# Binding a charged patch on a single-stranded DNA-binding protein

A surface that mixes lysines and carboxylates with exposed leucines poses an awkward problem: a partner must cover the hydrocarbon without stranding polar groups away from water. The single-stranded DNA-binding protein of a Bacillota bacterium presented such a site, built from strands, loops and a helix, to a 93-residue minibinder. Every structure and outcome here was computed, and none was measured.

Target: MILSNEVIISGKLEKILLHPDVKKRCKLFISQSLNKGKINKDDELRNVFIIIIDLNNLKEKELLKKDSYIKIIGEIESIHDLYINGAEDEFAIRPKVIERIEI

Starting binder: SEEEERAVEREIDRLVREGNVDAIVDFALGYGGVPPNEDEEGEEEPPEWQEVTVEDLIEYVQYLRNRALRLGPEELRAYLRRIYRRYLRRRAR

Computed backbone of the complex, before any changes:
């Protein structure tokens, strides 16, 4: 049994960047609204997460339409072990489940 | 390194011997795949992430799957070696 390492993240898929060499590796830009109760003024507060992820099969890829909402369940991976120069606000996830959320 | 290259050569031999199309595609995607145009391209291309669509991702898989299904063992081995050698040249930058 390994130590606990589980992350669940969902949000709107804003865009996809493909790694220049490792073509199963993507950056997913996922946004989340932070406005509680939808009682906001003009500007919406939101998170934008940049997630580095290897997509293992065609089924996972087919879910990734821009502007759709997706949910990712997986484990955080060290960017150092992936030989990736990541920014401070980027992190890698090894996916267990990727699914589309219907709104 | 020479050890990494020998390991990759053994993996290529295994992939060709076993003929598992999904595993072959996964190997190719890990090393970048060969573009549809087989000309030599981007010798000093800087590394940069490209914005893509879901259709682009599917197209990469479909292309590689078709190549894996159509090539005989000798051709497939040569193809996978070319993919890896191209990856090494680009990674060295």
């Amino acid at each position: 049994m390994i130590l606990s390492n589980e992350v669940i993240i969902s949000g709107k898929l804003e865009k996809i960047l493909l790694h220049p060499d490792v073509k199963k590796r993507c950056k997913l830009f996922i946004s989340q609204s932070l406005n509680k109760g939808k009682i906001n003024k003009d500007d919406e507060l939101r998170n934008v997460f940049i997630i580095i992820i290897d997509l293992n099969n065609l089924k996972e890829k087919e879910l990734l339409k821009k502007d759709s909402y997706i949910k990712i369940i997986g484990e955080i991976e060290s960017i150092h072990d992936l030989y990736i120069n990541g920014a401070e606000d980027e992190f890698a996830i090894r996916p267990k489940v990727i699914e589309r959320i219907e709104i | 390194s020479e050890e990494e290259e020998r390991a990759v050569e053994r993996e290529i031999d295994r992939l060709v011997r076993e003929g598992n199309v999904d595993a072959i595609v996964d190997f190719a995607l890990g090393y970048g795949g060969v573009p549809p145009n087989e000309d030599e391209e981007g010798e000093e291309e800087p590394p940069e992430w490209q914005e893509v669509t879901v259709e682009d991702l599917i197209e990469y898989v479909q292309y590689l799957r078709n190549r894996a299904l159509r090539l005989g063992p000798e051709e497939l081995r040569a193809y996978l070696r070319r993919i890896y050698r191209r990856y090494l040249r680009r990674r060295a930058r």

In the starting model, a binder loop laid Trp49 across the target and formed backbone hydrogen bonds with target Ile16 and Leu18. The binder's second helix met target Lys23 and Lys24, its third covered the region from target Leu58 to Lys65, and its fourth reached target Asp21. Each mutant was made from the incumbent, the best design so far. Mutated residues always belong to the binder, and their contact partners to the target.

## 1. L29Q/V52F/R90K

Leu29, in the second helix, lay against target Lys23 and Lys24, loop residue Val52 against Ile16 and Leu18, and Arg90, in the fourth helix, paired with Asp21. Against the target, this mutant was predicted to perform far worse than the incumbent. No reliable pose emerged, so the loss could not be traced to any particular contact.

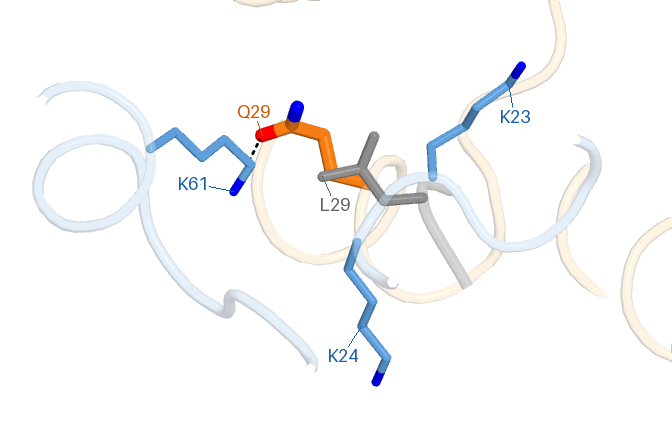
L29Q beside target Lys23, Lys24 and Lys61, with the old side chain gray, the new one orange and target residues blue. In every panel, a dashed line is a polar contact in that particular model; the text follows the consensus of the predictions, so the two can differ.

## 2. P47L/V54P/Y60F

Loop residue Pro47 grazed target Pro20. In the third helix, Val54 touched Glu62, Leu64 and Lys65, and Tyr60 touched Lys23. With these mutations, the modelled complex seemed much more loosely bound. Leu47 and Phe60 kept the old contacts, while Pro54 exchanged Glu62 for Ile16. Proline's constrained backbone may have shifted the helix, although its effect was not isolated.

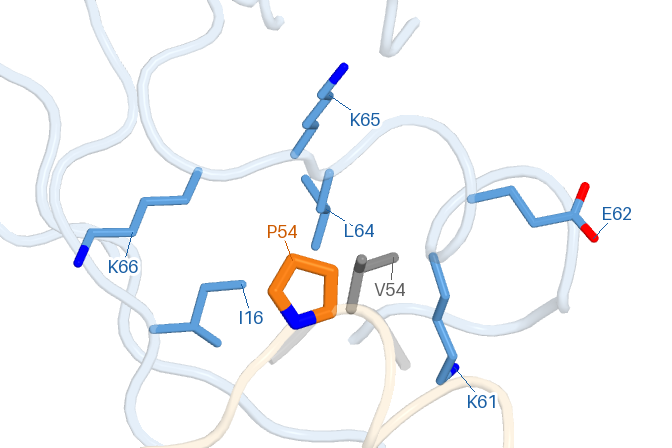
V54P among target Ile16, Glu62, Leu64 and Lys65.

## 3. G30Y/R91F

Gly30, in the second helix, brushed target Val22 and Lys24, whereas Arg91, in the fourth, had no lasting partner. Compared with the incumbent, the pair produced far looser predicted binding. The binder could not be placed with confidence. An aromatic ring may have needed more room than glycine had left.

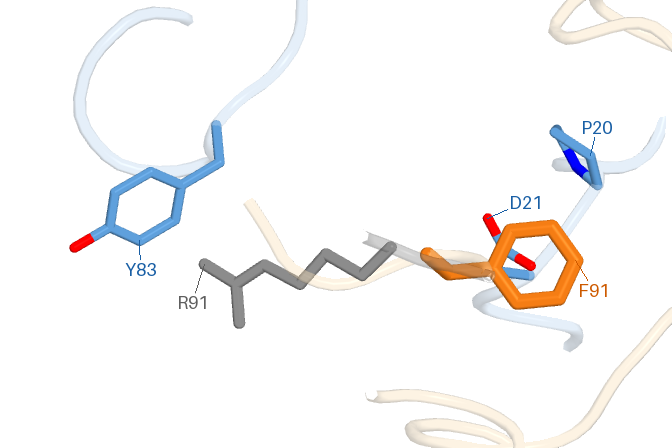
R91F, laid onto the earlier pose, near target Pro20, Asp21 and Tyr83.

## 4. V52T/I58L/R90S

Val52 rested on target Ile16 and Leu18, Ile58 of the third helix on Leu58 and Glu62, and Arg90 on Asp21. Versus the incumbent, the mutant was expected to bind far worse. Its pose was uncertain. Threonine brought a hydroxyl to a nonpolar contact and serine could not form a salt bridge, either of which might have mattered.

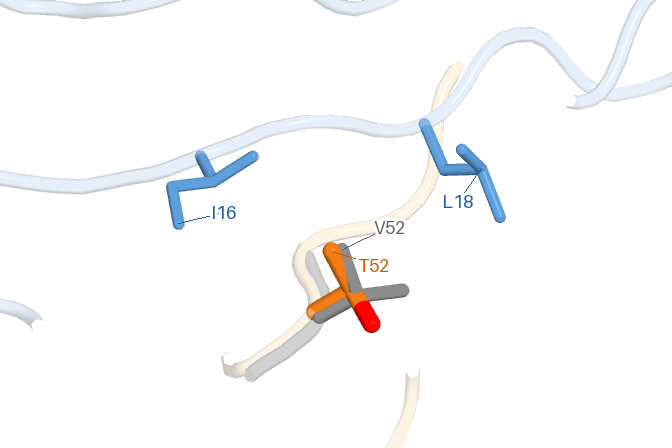
V52T beside target Ile16 and Leu18.

## 5. V54Q/V61E/Q62L

Along the third helix, Val54 touched target Glu62, Leu64 and Lys65, Val61 touched target Leu58 and Lys61, and Gln62 had no regular partner. These mutations rendered the binder more potent in predicted binding, and the mutant became the incumbent.

Gln54 retained valine's packing and added hydrogen bonds to the backbone of target Lys61 and Glu62. Glu61 still lay against target Leu58, hydrogen-bonded to its backbone and formed a salt bridge with target Lys61. Leu62 only skimmed target Leu58. The gain probably came from satisfying polar groups that valine could merely cover, though no single mutation could be credited.

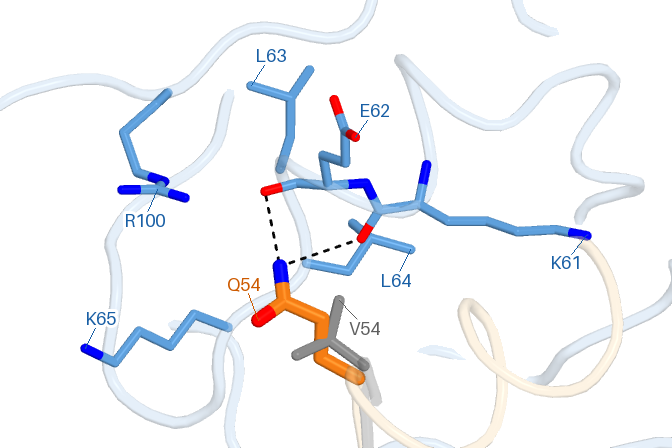
V54Q among target Lys61, Glu62, Leu64 and Lys65.

## 6. L29E/Q50D/I58F

Leu29 contacted target Lys23 and Lys24, loop residue Gln50 shared a backbone hydrogen bond with Leu18, and Ile58 covered target Leu58 and Glu62. The mutant was computed to perform far worse against the target than the incumbent. No dependable arrangement was found. Although glutamate might seem suited to lysines, leucine may have been exploiting their hydrocarbon stems.

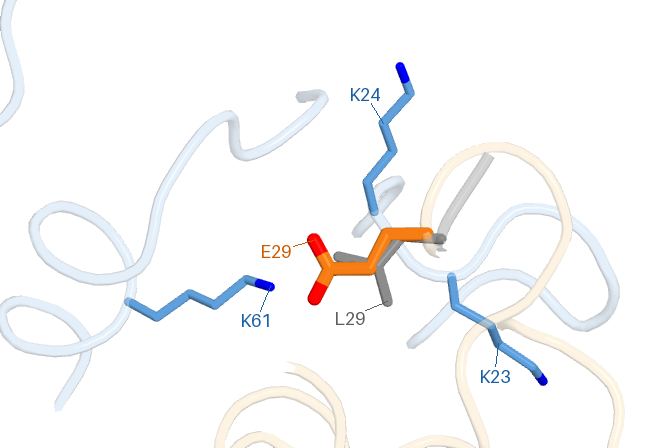
L29E, laid onto the earlier pose, near target Lys23, Lys24 and Lys61.

## 7. A28L/L29K/Q54A

Ala28, in the second helix, made no sustained contact, Leu29 lay on target Lys23 and Lys24, and Gln54 bonded to the backbone of Lys61 and Glu62. With all three replaced, the predicted complex seemed far more loosely bound.

Lys29 moved to target Asn56 and approached the like charge of Lys61, while Ala54 touched only Leu64. Binder Glu45 also lost a salt bridge to target Lys23, and binder Ile58 and Tyr87 lost packing on target Leu58 and Asp21, respectively. Repulsion and missing hydrogen bonds plausibly unsettled the wider interface.

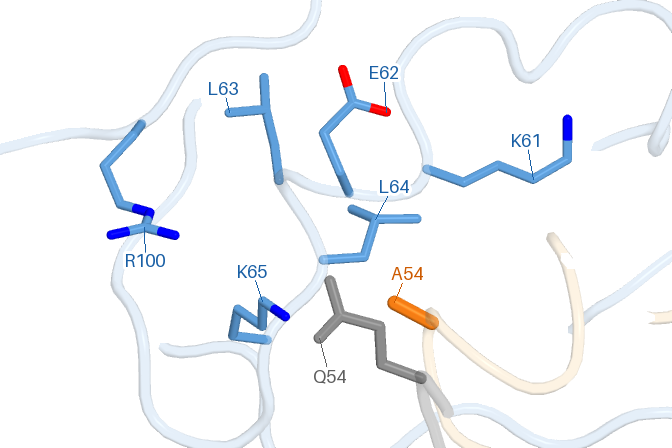
Q54A near target Lys61, Glu62, Leu64 and Lys65.

## 8. W49L/V52W/L62A

Trp49 spanned target Leu17 to Pro20 and Arg25 to Lys27, Val52 met Ile16 and Leu18, and Leu62 grazed target Leu58. Relative to the incumbent, these mutations produced much looser computed binding. The model settled on no convincing pose. Leucine probably could not replace the broad indole surface, and tryptophan may have crowded valine's place.

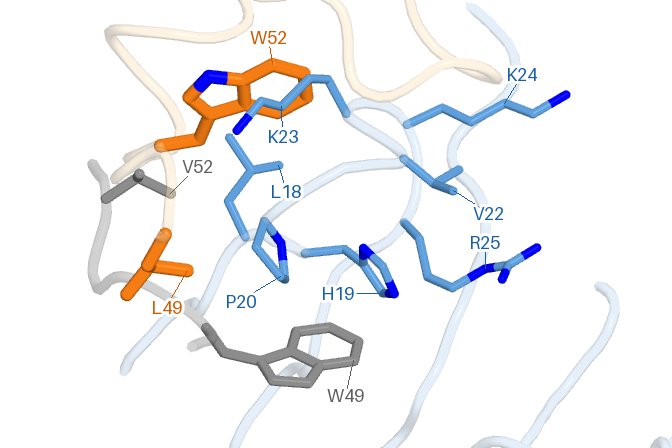
W49L/V52W, laid onto the earlier pose, near target Leu18, His19, Pro20 and Arg25.

## 9. G32V/V52W/Q54D

Loop residues Gly32 and Val52 made backbone hydrogen bonds with target Asp21 and Ile16, respectively, while Gln54 reached the backbone of Lys61 and Glu62. Versus the incumbent, the mutant was predicted to bind far worse. Its placement was unresolved. Aspartate lacks glutamine's reach and donor group, and bulk at binder position 52 was again suspect.

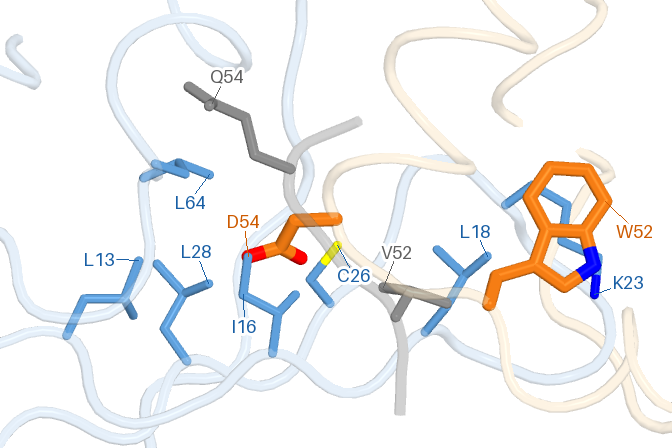
V52W/Q54D, laid onto the earlier pose, near target Ile16, Leu18 and Leu64.

## 10. I58M/Y87N

Ile58 sat against target Leu58 and Glu62, and Tyr87, in the fourth helix, against Asp21. The pair rendered the binder less potent in modelled binding. Met58 kept both partners, but Asn87 scarcely reached Asp21. Losing the ring's coverage may have outweighed new packing by binder Glu61 on target Asn57 and binder Leu62 on target Leu58.

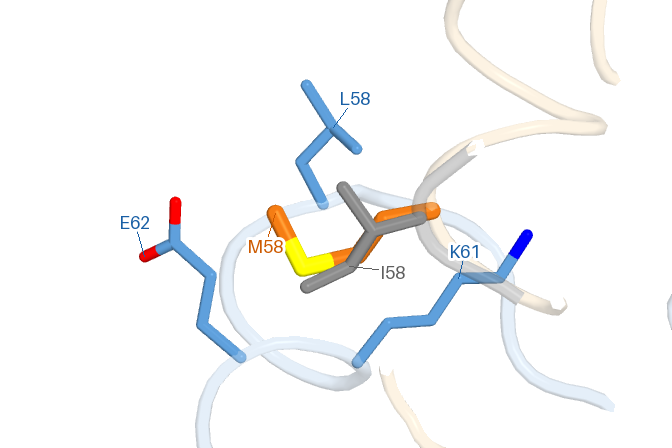
I58M beside target Leu58, Lys61 and Glu62.

## 11. P47D/Y60M

Pro47 lightly touched target Pro20, and Tyr60 had no persistent contact in this incumbent. Against the target, the mutant was predicted to perform better, and it became the new incumbent. Met60 settled against Lys23, while Asp47 remained at the edge of Pro20. Flexible methionine may have fitted the lysine's stem better than a rigid ring, but the added negative charge near a basic patch could also have helped.

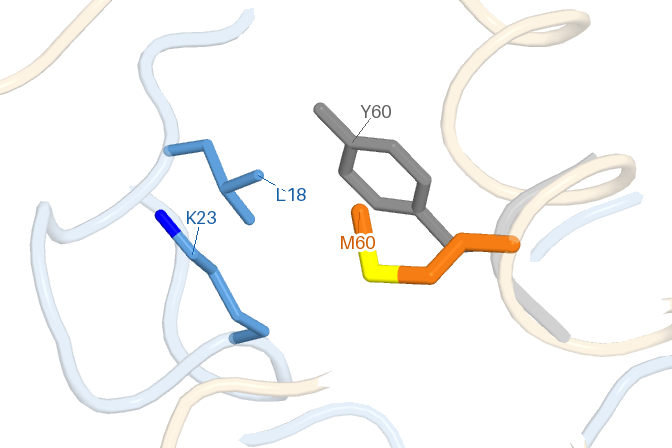
Y60M beside target Leu18 and Lys23.

## 12. E61R/R90H

Glu61 engaged target Leu58 and paired with Lys61, while Arg90 paired with Asp21. With these mutations, the computed complex seemed much more loosely bound. There was no trustworthy pose to inspect. Arginine beside a lysine and a largely neutral histidine beside an aspartate would probably have forfeited both salt bridges.

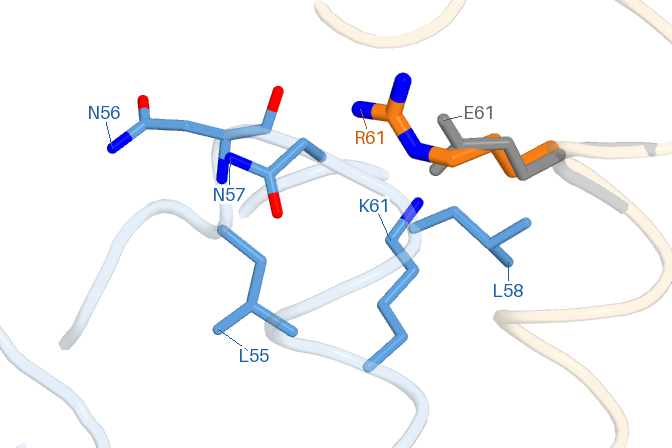
E61R, laid onto the earlier pose, near target Asn57, Leu58 and Lys61.

## 13. D26N/E61Y

Asp26, in the second helix, formed a salt bridge with target Lys24, as Glu61 did with target Lys61. Compared with the incumbent, the mutations produced roughly equivalent predicted binding and were not retained.

Asn26 touched target Asn56 and bonded to its backbone, Tyr61 spread over Asn57, Leu58 and Lys61, and binder Met60 gained contact with target Leu18. These additions apparently offset the lost ion pairs.

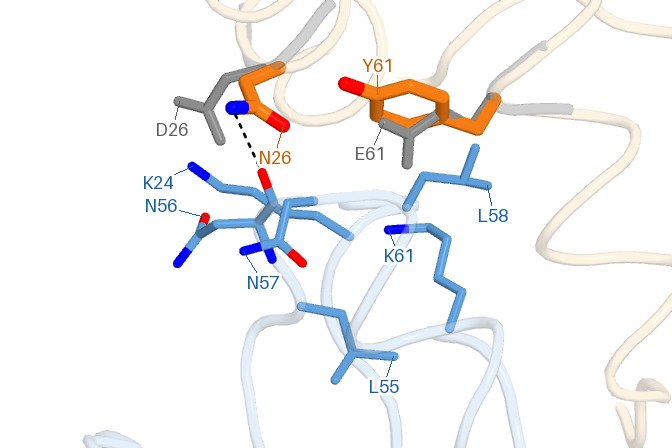
D26N/E61Y near target Lys24, Asn56, Asn57, Leu58 and Lys61.

## 14. G32H/D47N

Gly32 bonded to the backbone of target Asp21, and Asp47 brushed Pro20. Versus the incumbent, the mutant was expected to bind worse. Yet His32 kept the bond and added packing on Asp21, Asn47 still brushed Pro20, and binder Leu29 gained a backbone bond with target Lys24. The contacts did not explain the decline; lost flexibility or negative charge might have contributed.

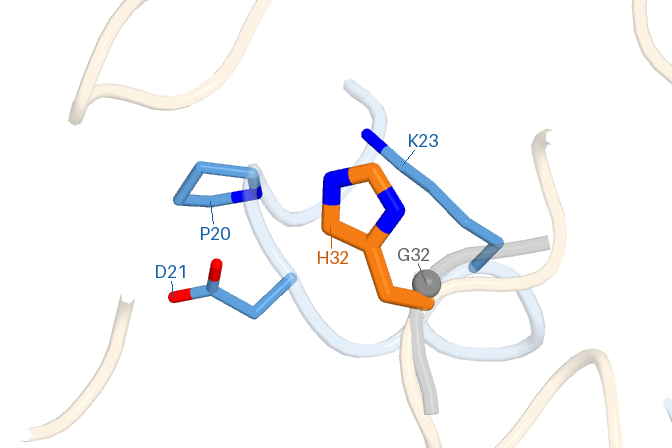
G32H beside target Pro20, Asp21 and Lys23.

## 15. G33S/E51D

Both positions lay in loop segments, Gly33 skimming target Lys23 and Glu51 resting on Lys15 and Leu17. The mutations were predicted to render the binder less potent. Ser33 remained marginal, and Asp51 reached only Leu17. Shortening the acid may have cost a useful contact with Lys15, even though binder Leu29 gained a backbone bond with target Lys24.

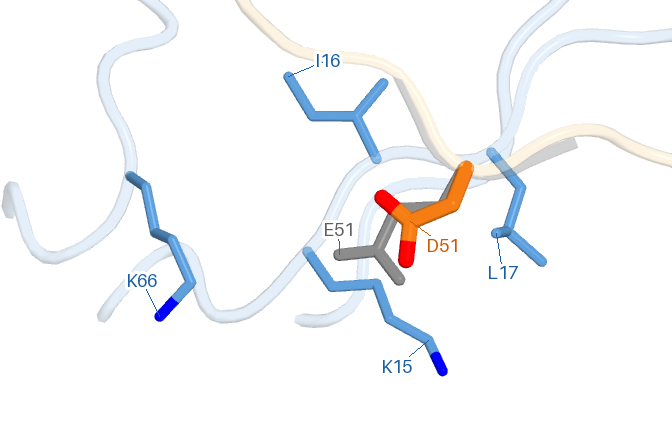
E51D beside target Lys15, Ile16 and Leu17.

## 16. Q50L/L57H/Y87N

Gln50 shared a backbone bond with target Leu18, Leu57 of the third helix nestled among Ile16, Cys26 and Lys61, and Tyr87 covered Asp21. Against the target, the mutant was computed to perform far worse than the incumbent. No clear binding mode emerged. Polar histidine may have suited leucine's largely nonpolar surroundings poorly, compounding any cost of removing the tyrosine.

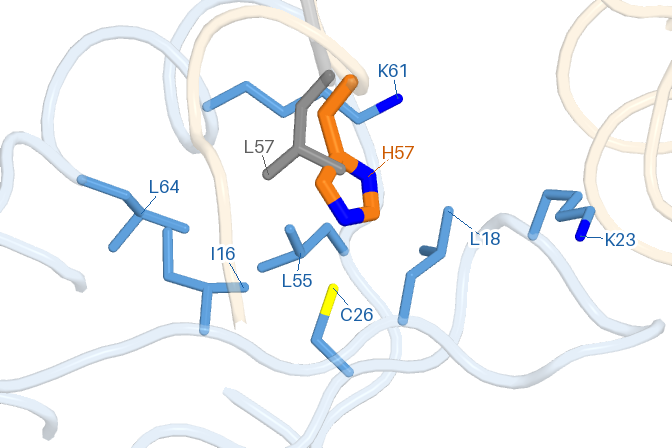
L57H, laid onto the earlier pose, among target Ile16, Leu18, Cys26 and Lys61.

## 17. L29D/G30F

Leu29 lay along target Lys23 and Lys24, and Gly30 just reached Asp21, Val22 and Lys24. With this pair, the modelled complex seemed far more loosely bound.

Asp29 kept the backbone bond to Lys23 and gained a salt bridge with Lys61, but packed only against Lys24. Phe30 added no substantial contact. Binder Met60 gained target Leu18, while binder Tyr87 lost target Asp21. The new ion pair apparently could not repay the lost packing or the cost of accommodating a ring.

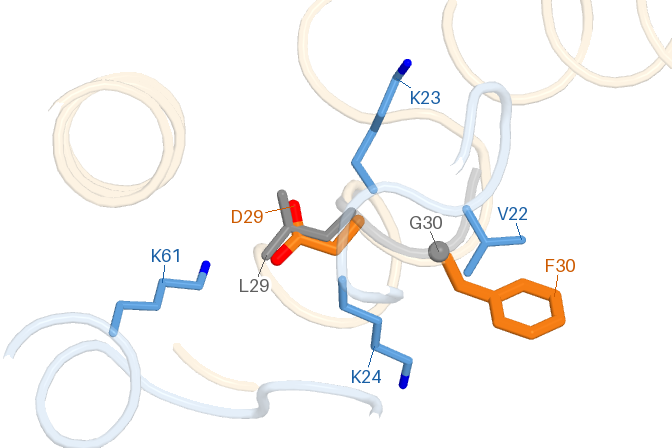
L29D/G30F near target Val22, Lys23, Lys24 and Lys61.

## 18. D47T/E51F

Asp47 grazed target Pro20, and Glu51 touched Lys15 and Leu17. Compared with the incumbent, these mutations produced about equivalent computed binding and were not carried forward. Thr47 stayed peripheral, while Phe51 held Lys15 but released Leu17. This suggested that neither acid was essential, and that reaching Lys15 might matter more than charge.

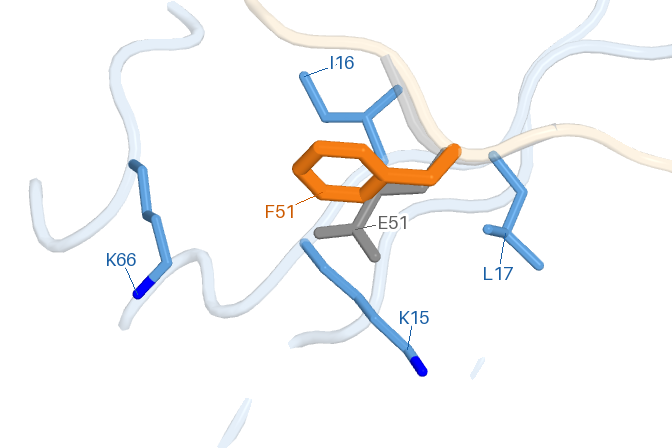
E51F beside target Lys15, Ile16 and Leu17.

## What the site favored

The best design was mutant 11, which carried P47D/V54Q/Y60M/V61E/Q62L. It was predicted to bind far better than the starting design, with a confidently modelled interface.

Final binder: SEEEERAVEREIDRLVREGNVDAIVDFALGYGGVPPNEDEEGEEEPDEWQEVTQEDLIEMELYLRNRALRLGPEELRAYLRRIYRRYLRRRAR

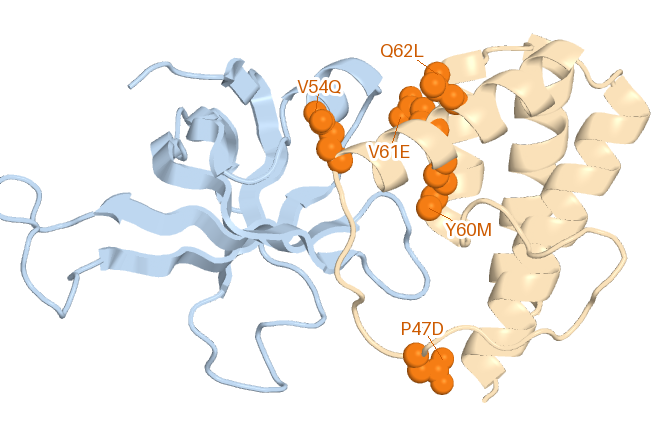
The final complex, with the target pale blue, the binder pale orange and side chains that differ from the start as orange spheres.

The predictions favored a nonpolar framework on the binder: broad Trp49 across the target's strands, compact Val52 beside the backbone pairing, and aliphatic Leu29, Leu57 and Ile58. Met60 added cover for target Lys23, while binder Tyr87 and Arg90 supplied a ring and a positive charge at target Asp21. Because mutations always came in groups, these individual preferences remained inferences.

Around that framework, the models favored side chains long enough to pack while reaching polar partners. Binder position 54 suited glutamine, which could donate hydrogen bonds to the target backbone. Position 61 suited glutamate, although tyrosine did about as well when accompanied by Asn26. Position 51 accepted glutamate or phenylalanine, both of which reached target Lys15.

The predictions argued against enlarging binder Gly30 or Gly32, placing polar or charged groups at 29 or 57, shrinking Trp49 or Tyr87, adding bulk or polarity at 52, and putting a positive charge at 61. On this lysine-rich surface, they favored polar bonds that were added while the existing packing stayed intact.